User: What surface of the target does this nanobody cover? The target is a Streptomyces peptidoglycan-binding protein, possibly one domain of it.

Target sequence: MTTRLGLLAAAVAVITGGLSTTADASPAAATLQYGSQGYGVKCVQEAVNDWAWRTGRGWPLSVDGGFGSGTRTWVKKFQSASGVSADGVVGQQTGNSVLANLQGDSTWRHDCYDYVPSTHG

Starting nanobody: QVQLQESGGGVVGPGGSLRLACAFSGRTSSIIVMAWFRQTPGEERDFVAAIEMSSGETSYGDFVEGRFTITRDNAKNTVNLQMNFLKPEDTADYYCAAAVETSDHSIQQYWGQGTQVTVSS

Predicted complex (target, then binder):
């Protein structure tokens, strides 16, 4: 959403050295699934909508942070298209695809790394 | 809030044309996407067409094959779907949808009541 990007886009703080000794996945990087709520679910919903738009499937989901049946259905479609297991559960493999689909959106990509499970963390 | 009202549905012979309209009202400046979906009983909603409101970029479902055109009329707060060369398989309930951006990265979907299109041979 280039028209909504502020000039104050948060710079990614690249921390080199000194912080690698205790890095674990944050609690917000937990598996996301039916019944989950929060910002990680918004990240999933936005990524699925961006994918759906680019692939001629429209803009199917509210981005409301509630992982309901509609979100689960579309996560399964997203998983099938991404070549991962279509179980409706966002683990690390699905999360990699979610983050990749947010790559061109600086508002979401920076914020979502801590909330979506992935192999990057 | 956003309110949506579809009109223009009806019965037409194969090869005919219909023009659907979706009147939108309320907080219309927050609408980021207007779209049309269709649904037959017992099936999932199928994406027909969408327009991104800030850019005017459009997207169509594969089955449209150039037969339908989505346009907007900002003066009338309507989005229209011109449907040409209609086939019996285009018979469905057609729904207008709006994606509305809120202040916390949330996007709320709003749906109209639907308008029936019947193409009978």
């Amino acid at each position: 959403m280039t028209t909504r990007l502020g000039l104050l886009a948060a710079a990614v703080a690249v921390i080199t050295g000194g912080l690698s000794t205790t890095a674990d996945a944050s609690p917000a990087a937990a598996t996301l699934q039916y019944g989950s709520q929060g910002y990680g679910v918004k990240c999933v919903q936005e990524a699925v909508n961006d994918w759906a738009w680019r692939t001629g499937r429209g803009w199917p989901l509210s981005v409301d942070g509630g992982f309901g049946s509609g979100t689960r259905t579309w996560v399964k479609k997203f998983q099938s298209a991404s070549g991962v297991s279509a179980d409706g559960v966002v683990g690390q493999q699905t999360g990699n695809s979610v983050l990749a689909n947010l790559q061109g959106d600086s508002t979401w990509r920076h914020d979502c790394y801590d909330y979506v499970p992935s192999t990057h963390g | 809030q956003v309110q949506l009202q579809e009109s223009g549905g009806g019965v037409v012979g194969p090869g005919g044309s219909l023009r659907l309209a979706c009147a939108f009202s309320g907080r219309t400046s927050s609408i980021i996407v207007m779209a049309w979906f269709r649904q037959t009983p017992g099936e999932e909603r199928d994406f027909v067409a969408a327009i991104e409101m800030s850019s005017g970029e459009t997207s169509y479902g594969d089955f449209v094959e150039g037969r339908f055109t989505i346009t907007r009329d900002n003066a009338k707060n309507t989005v229209n779907l011109q449907m040409n060369f209609l086939k019996p398989e285009d018979t469905a309930d057609y729904y207008c949808a709006a994606a509305v951006e809120t202040s916390d990265h949330s996007i709320q979907q709003y749906w109209g009541q639907g308008t029936q299109v019947t193409v009978s041979s």

Reply: It covers a loop running from target Gly56 to Asp64, along with the helix residues Lys42, Trp53 and Lys77. All structures and binding effects here are calculated, not measured. Numbering is sequential along each chain and follows no antibody scheme. Every mutation is in the binder, and each mutant is compared with the template, the best design so far.

User: What does p.His105Ser + p.Ser106Leu do?

Reply: Computed binding goes down. In the template's CDR3, His105 grazes target Val63 and Trp108, and Ser106 hydrogen-bonds to target Lys42. Leucine's side chain cannot make that bond, which may matter, but the mutant has no reliable pose to inspect.

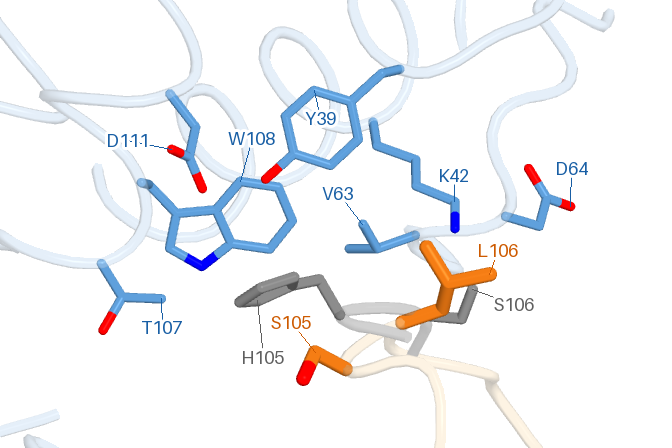
Mutations p.His105Ser + p.Ser106Leu are overlaid on the template's pose, with old side chains gray, new ones orange and target residues, including Lys42 and Trp108, blue. Throughout, dashed lines are the polar contacts of just the one model drawn; only those that persist from model to model count as bonds in the text.

User: And p.Ile107Phe?

Reply: The calculation disfavors it. Binder Ile107 rests against target Trp59 and Val63 and shares a backbone hydrogen bond with the latter. The mutant cannot be placed with confidence, perhaps because the ring is too bulky.

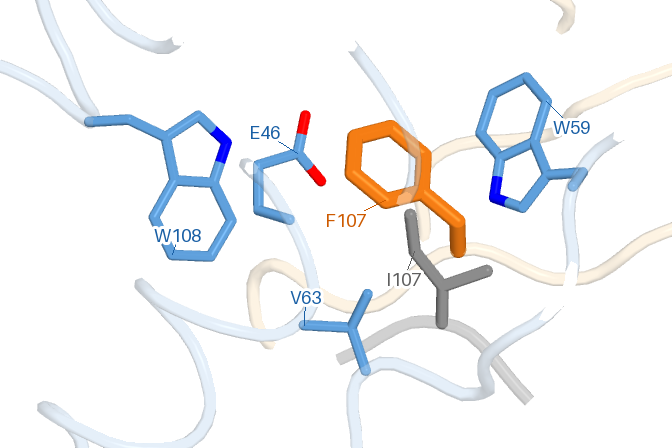
Mutation p.Ile107Phe is shown with target Trp59 and Val63.

User: What about p.Val33Trp + p.Ile107Trp?

Reply: This mutant is predicted to bind more weakly. Val33 in CDR1 lies against target Trp53, and binder Ile107 against target Trp59 and Val63. Two large indole rings may crowd these contacts, though the resulting pose is uncertain.

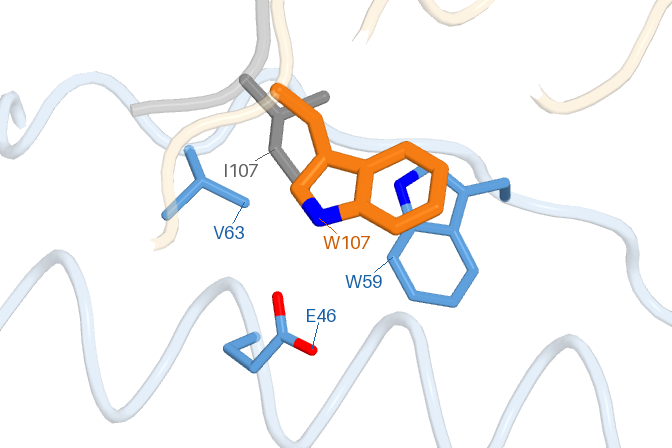
Mutation p.Ile107Trp appears with target Glu46, Trp59 and Val63.

User: How does p.Glu57Met fare?

Reply: It is predicted to be harmful. Glu57 in CDR2 only brushes target Trp53, and the mutant has no dependable pose, so the contacts do not explain the loss.

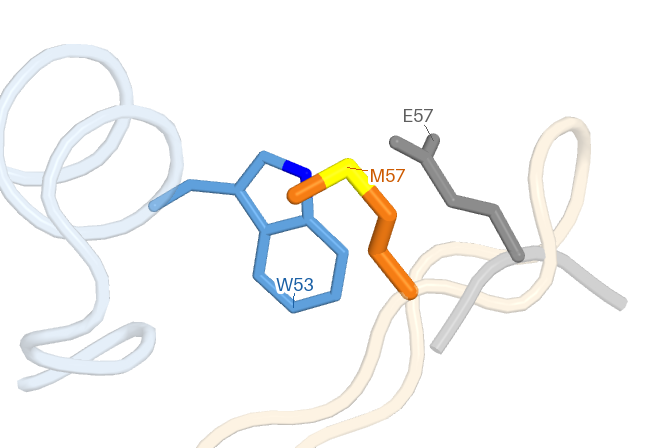
Mutation p.Glu57Met is drawn beside target Trp53.

User: What happens with p.Gln109Asn?

Reply: Computed binding goes up sharply, and this mutant becomes the template. Gln109 in CDR3 hydrogen-bonds to the backbone of target Trp59 and leans on target Leu61. Asparagine, one methylene shorter, keeps that bond, gives up the Leu61 contact and bonds through its own backbone to target Ser62. The shorter amide plausibly lets the two loops lie closer. Elsewhere, binder His105 gains packing and a hydrogen bond with target Tyr39, while binder Asp104 loses its salt bridge to target Lys42.

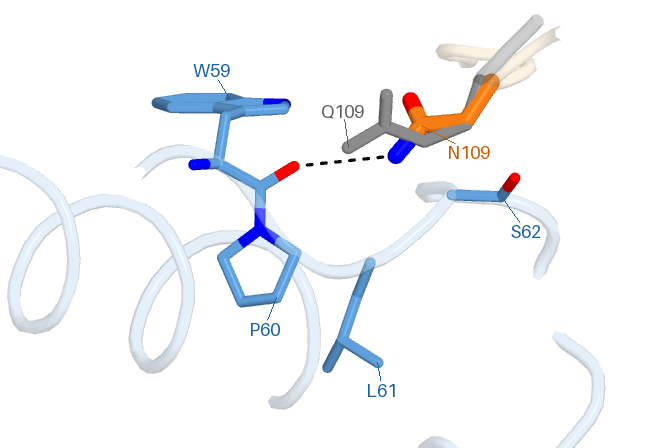
Mutation p.Gln109Asn is shown along target Trp59 to Ser62.

User: And p.Glu57Gln + p.Ile107Leu?

Reply: By the model, this mutant is far less likely to bind. The template sets Glu57 against target Trp53 and Ile107 against target Trp59 and Val63. Removing a charge and moving a branch are modest changes, yet no convincing pose remains, and the cause is unclear.

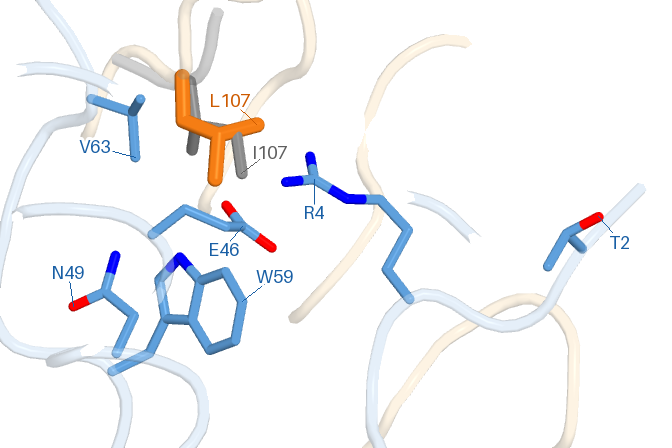
Mutation p.Ile107Leu appears with target Glu46, Trp59 and Val63.

User: What does p.His105Trp + p.Asn109Lys do?

Reply: It is strongly disfavored by the calculation. Binder His105 contacts target Tyr39, Thr107 and Trp108, while binder Asn109 bonds to the target loop. A long, charged lysine probably cannot mimic the short amide, but the pose is unresolved and tryptophan may also contribute.

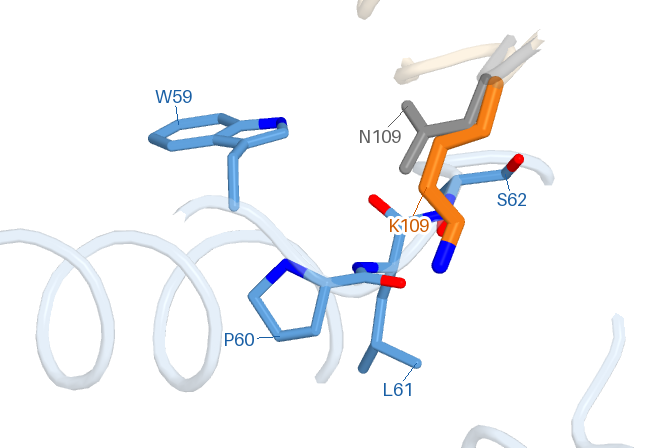
Mutation p.Asn109Lys is overlaid on the template's pose beside target Trp59 to Ser62.

User: How about p.Glu52Lys + p.Glu101Arg?

Reply: This mutant is predicted to bind more tightly, so both mutations join Asn109 in the template. Position 52 in CDR2 lies against target Trp53 before and after. In CDR3, Glu101 has no steady contact, whereas Arg101 just reaches target Glu46. Binder Val33 shifts from target Trp53 to Trp59, which binder Ile32 now also meets. Positive charge may suit the nearby aromatic ring and carboxylate, but neither mutation is tested alone.

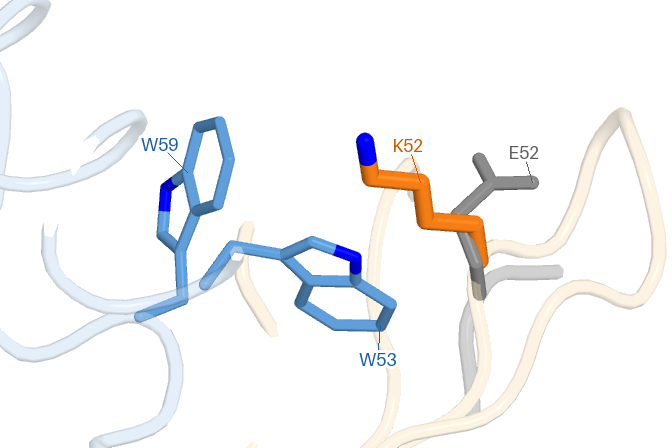
Mutation p.Glu52Lys is drawn with target Trp53 and Trp59.

User: And p.Ile107Phe + p.Asn109Tyr?

Reply: Computed binding drops steeply. Both original residues hold the target loop, Ile107 at target Trp59 and Val63, and Asn109 at target Trp59 and Ser62. The mutant has no trustworthy pose; two aromatic rings may keep the backbones apart.

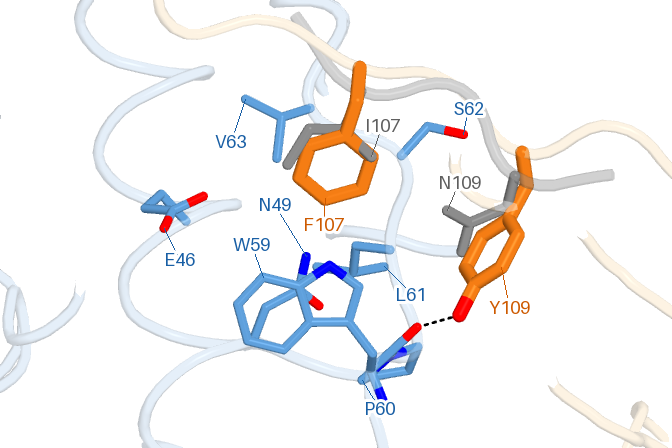
Mutations p.Ile107Phe + p.Asn109Tyr appear along target Trp59 to Val63.

User: What about p.Ser59Tyr + p.Ile107Val?

Reply: The pair is predicted to be very harmful. Binder Tyr59 lies against target Trp53, as the serine does. Binder Val107 keeps its packing and backbone bond with target Val63 but no longer reaches target Trp59. Binder Val33 regains target Trp53, and binder Asn109 adds a bond to the backbone of target Pro60. These mixed changes do not explain so large a loss.

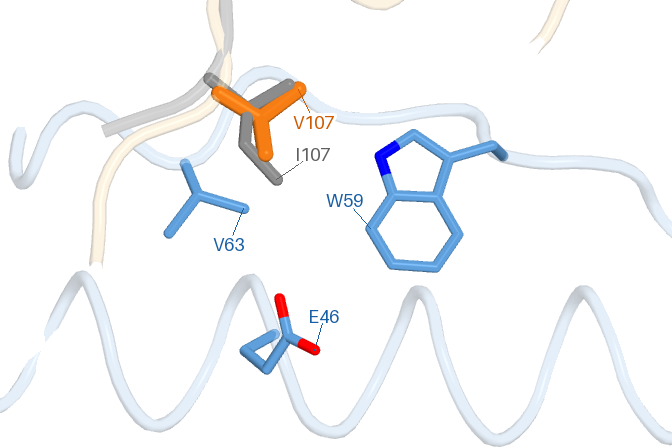
Mutation p.Ile107Val is shown with target Glu46, Trp59 and Val63.

User: How does p.Val33Ile + p.Lys52Arg fare?

Reply: Computed binding is about unchanged, and the template stays. Binder Ile33 touches target Trp53 as well as Trp59, and binder Arg52 keeps lysine's contact with Trp53. Binder Ile32 loses target Trp59, possibly offsetting the added packing.

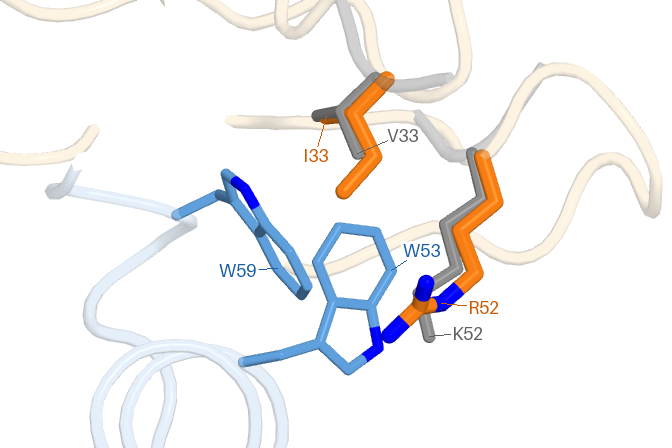
Mutations p.Val33Ile + p.Lys52Arg are drawn with target Trp53 and Trp59.

User: And p.Ala99Trp + p.Asn109Ala?

Reply: Weaker binding is predicted. In CDR3, Trp99 retains alanine's contact with target Trp59 and adds hydrogen bonds to the backbone of target Trp59 and Leu61. Binder Ala109 keeps its backbone bond to target Ser62 but lacks the amide that bonds to Trp59. That loss may outweigh the gains.

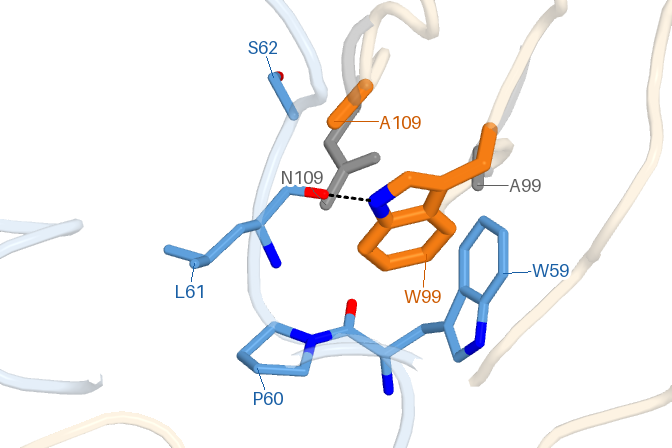
Mutations p.Ala99Trp + p.Asn109Ala appear beside target Trp59 to Ser62.

User: What does p.Val33Tyr + p.Ala99Phe do?

Reply: The calculation heavily disfavors it. Binder Val33 and Ala99 both sit against target Trp59. There may be too little room for two rings there, though no reliable pose confirms this.

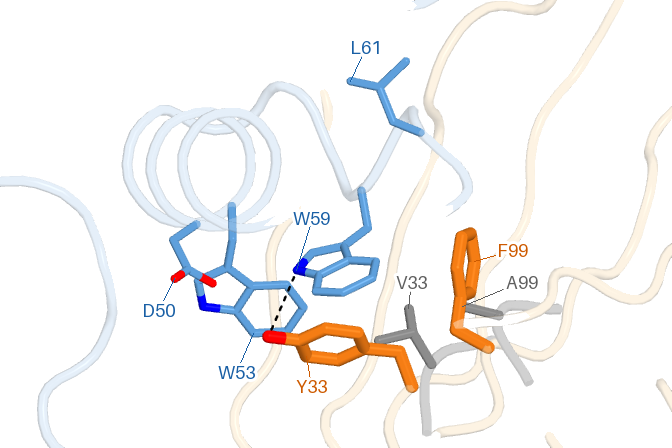
Mutations p.Val33Tyr + p.Ala99Phe are shown with target Asp50, Trp53 and Trp59.

User: What about p.Glu57Phe + p.Asn109Glu?

Reply: Binding becomes much less likely, by the model. In this template, Glu57 both touches and hydrogen-bonds to target Trp53, and Asn109 bonds to the backbone of target Trp59. Phenylalanine lacks a polar group and glutamate lacks the amide's hydrogen donor, so both bonds could go, though the mutant's placement is uncertain.

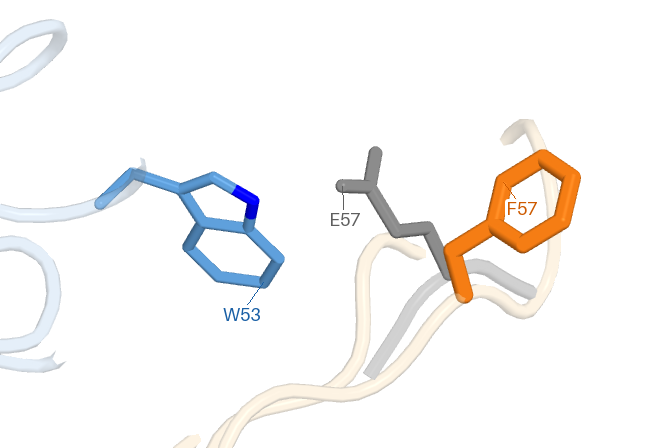
Mutation p.Glu57Phe is overlaid on the template's pose beside target Trp53.

User: And p.His105Glu + p.Asn109Glu?

Reply: It is predicted to bind far more weakly. Binder His105 rests on target Trp108, and binder Asn109 bonds to target Trp59 and Ser62. No clear pose emerges with the glutamates, whose charges may suit neither an aromatic face nor backbone carbonyls.

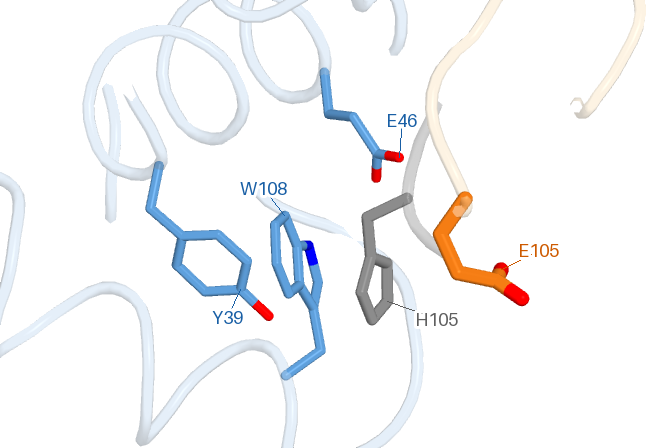
Mutation p.His105Glu is overlaid on the template's pose with target Tyr39, Glu46 and Trp108.

User: How does p.Ser106Gly + p.Asn109His fare?

Reply: Computed binding falls a long way. Binder Gly106 loses serine's hydrogen bond to target Lys42, although binder Asp104 gains a salt bridge and backbone bond there. Binder His109 keeps the bond to target Trp59 and adds one to target Leu61, but trades the bond to target Ser62 for packing. Framework Glu44 also loses its salt bridge to target Lys77. Which loss matters most is unclear.

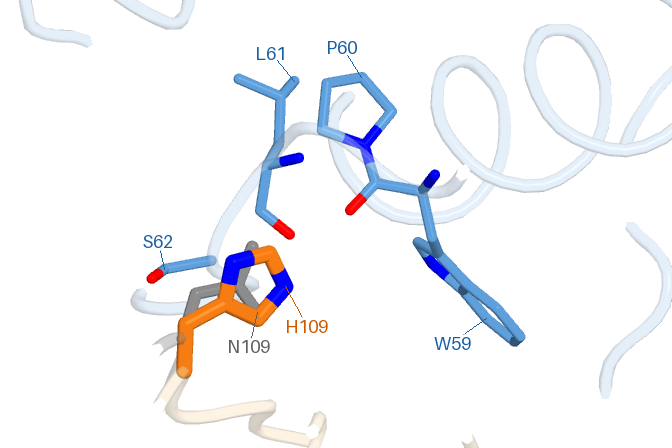
Mutation p.Asn109His is drawn along target Trp59 to Ser62.

User: What happens with p.Ser106Glu + p.Ile107Ser?

Reply: The calculation favors it, and both mutations enter the template. Binder Glu106 replaces serine's hydrogen bond to target Lys42 with packing and a salt bridge. Binder Ser107 gives up isoleucine's packing but keeps the backbone bond to target Val63. Binder Gln108 gains a hydrogen bond to target Ser62, and binder Asn109 one to the backbone of target Pro60, while binder Ile32 loses target Trp59. The polar contacts may more than repay the lost packing, but neither mutation can be credited alone.

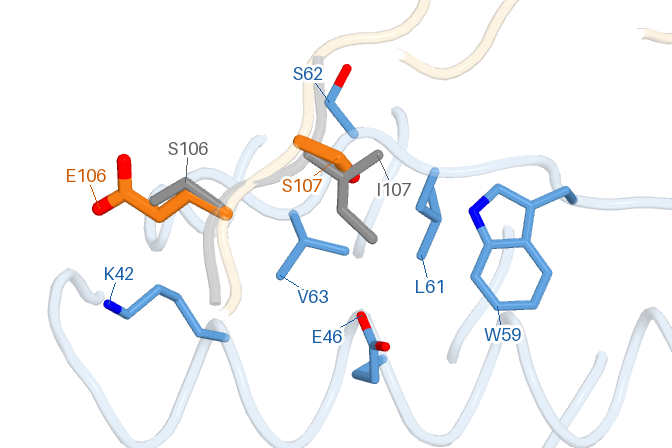
Mutations p.Ser106Glu + p.Ile107Ser appear with target Lys42, Trp59, Ser62 and Val63.

User: Which design ranks highest overall?

Reply: The one carrying p.Glu52Lys + p.Glu101Arg + p.Ser106Glu + p.Ile107Ser + p.Gln109Asn. It has a confidently modelled interface and is predicted to bind far more tightly than the starting nanobody.

Its sequence: QVQLQESGGGVVGPGGSLRLACAFSGRTSSIIVMAWFRQTPGEERDFVAAIKMSSGETSYGDFVEGRFTITRDNAKNTVNLQMNFLKPEDTADYYCAAAVRTSDHESQNYWGQGTQVTVSS

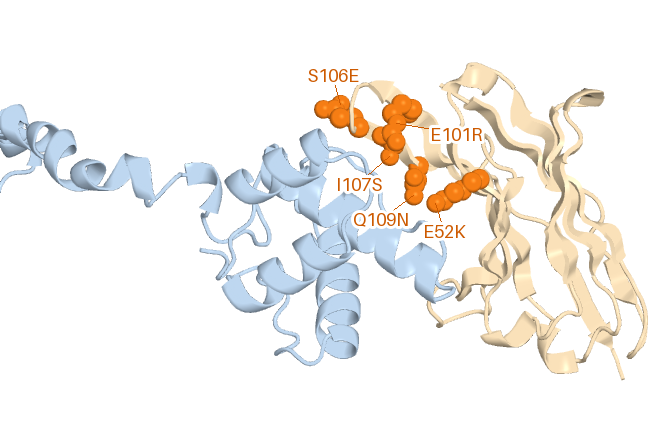
The whole complex shows the target in pale blue and the binder in pale orange, with side chains that differ from the start as orange spheres.

User: So what does this target want from a binder?

Reply: The predictions favor a CDR3 that hydrogen-bonds along target Trp59 to Val63. The clearest preference is a short amide at binder position 109. Beside it, binder Gln108 bonds to target Ser62, and a small Ser107 is favored together with an acidic Glu106 facing target Lys42.

Around that core, binder Ala50, Lys52, Glu57 and Ser59 surround target Trp53, while binder Val33 and His105 cover target Trp59 and Trp108, respectively. Positive charges at binder positions 52 and 101 are favored as a pair. Framework Phe47 lies over target Gly56 to Gly58, and framework Glu44 pairs with target Lys77, though neither is varied.

The predictions argue against aromatic rings at binder position 107 and methionine at 57. On evidence from paired mutations only, they also discourage rings at 33, other replacements for Glu57, and replacing His105 or Asn109. Extra bulk or added contacts alone do not ensure better computed binding.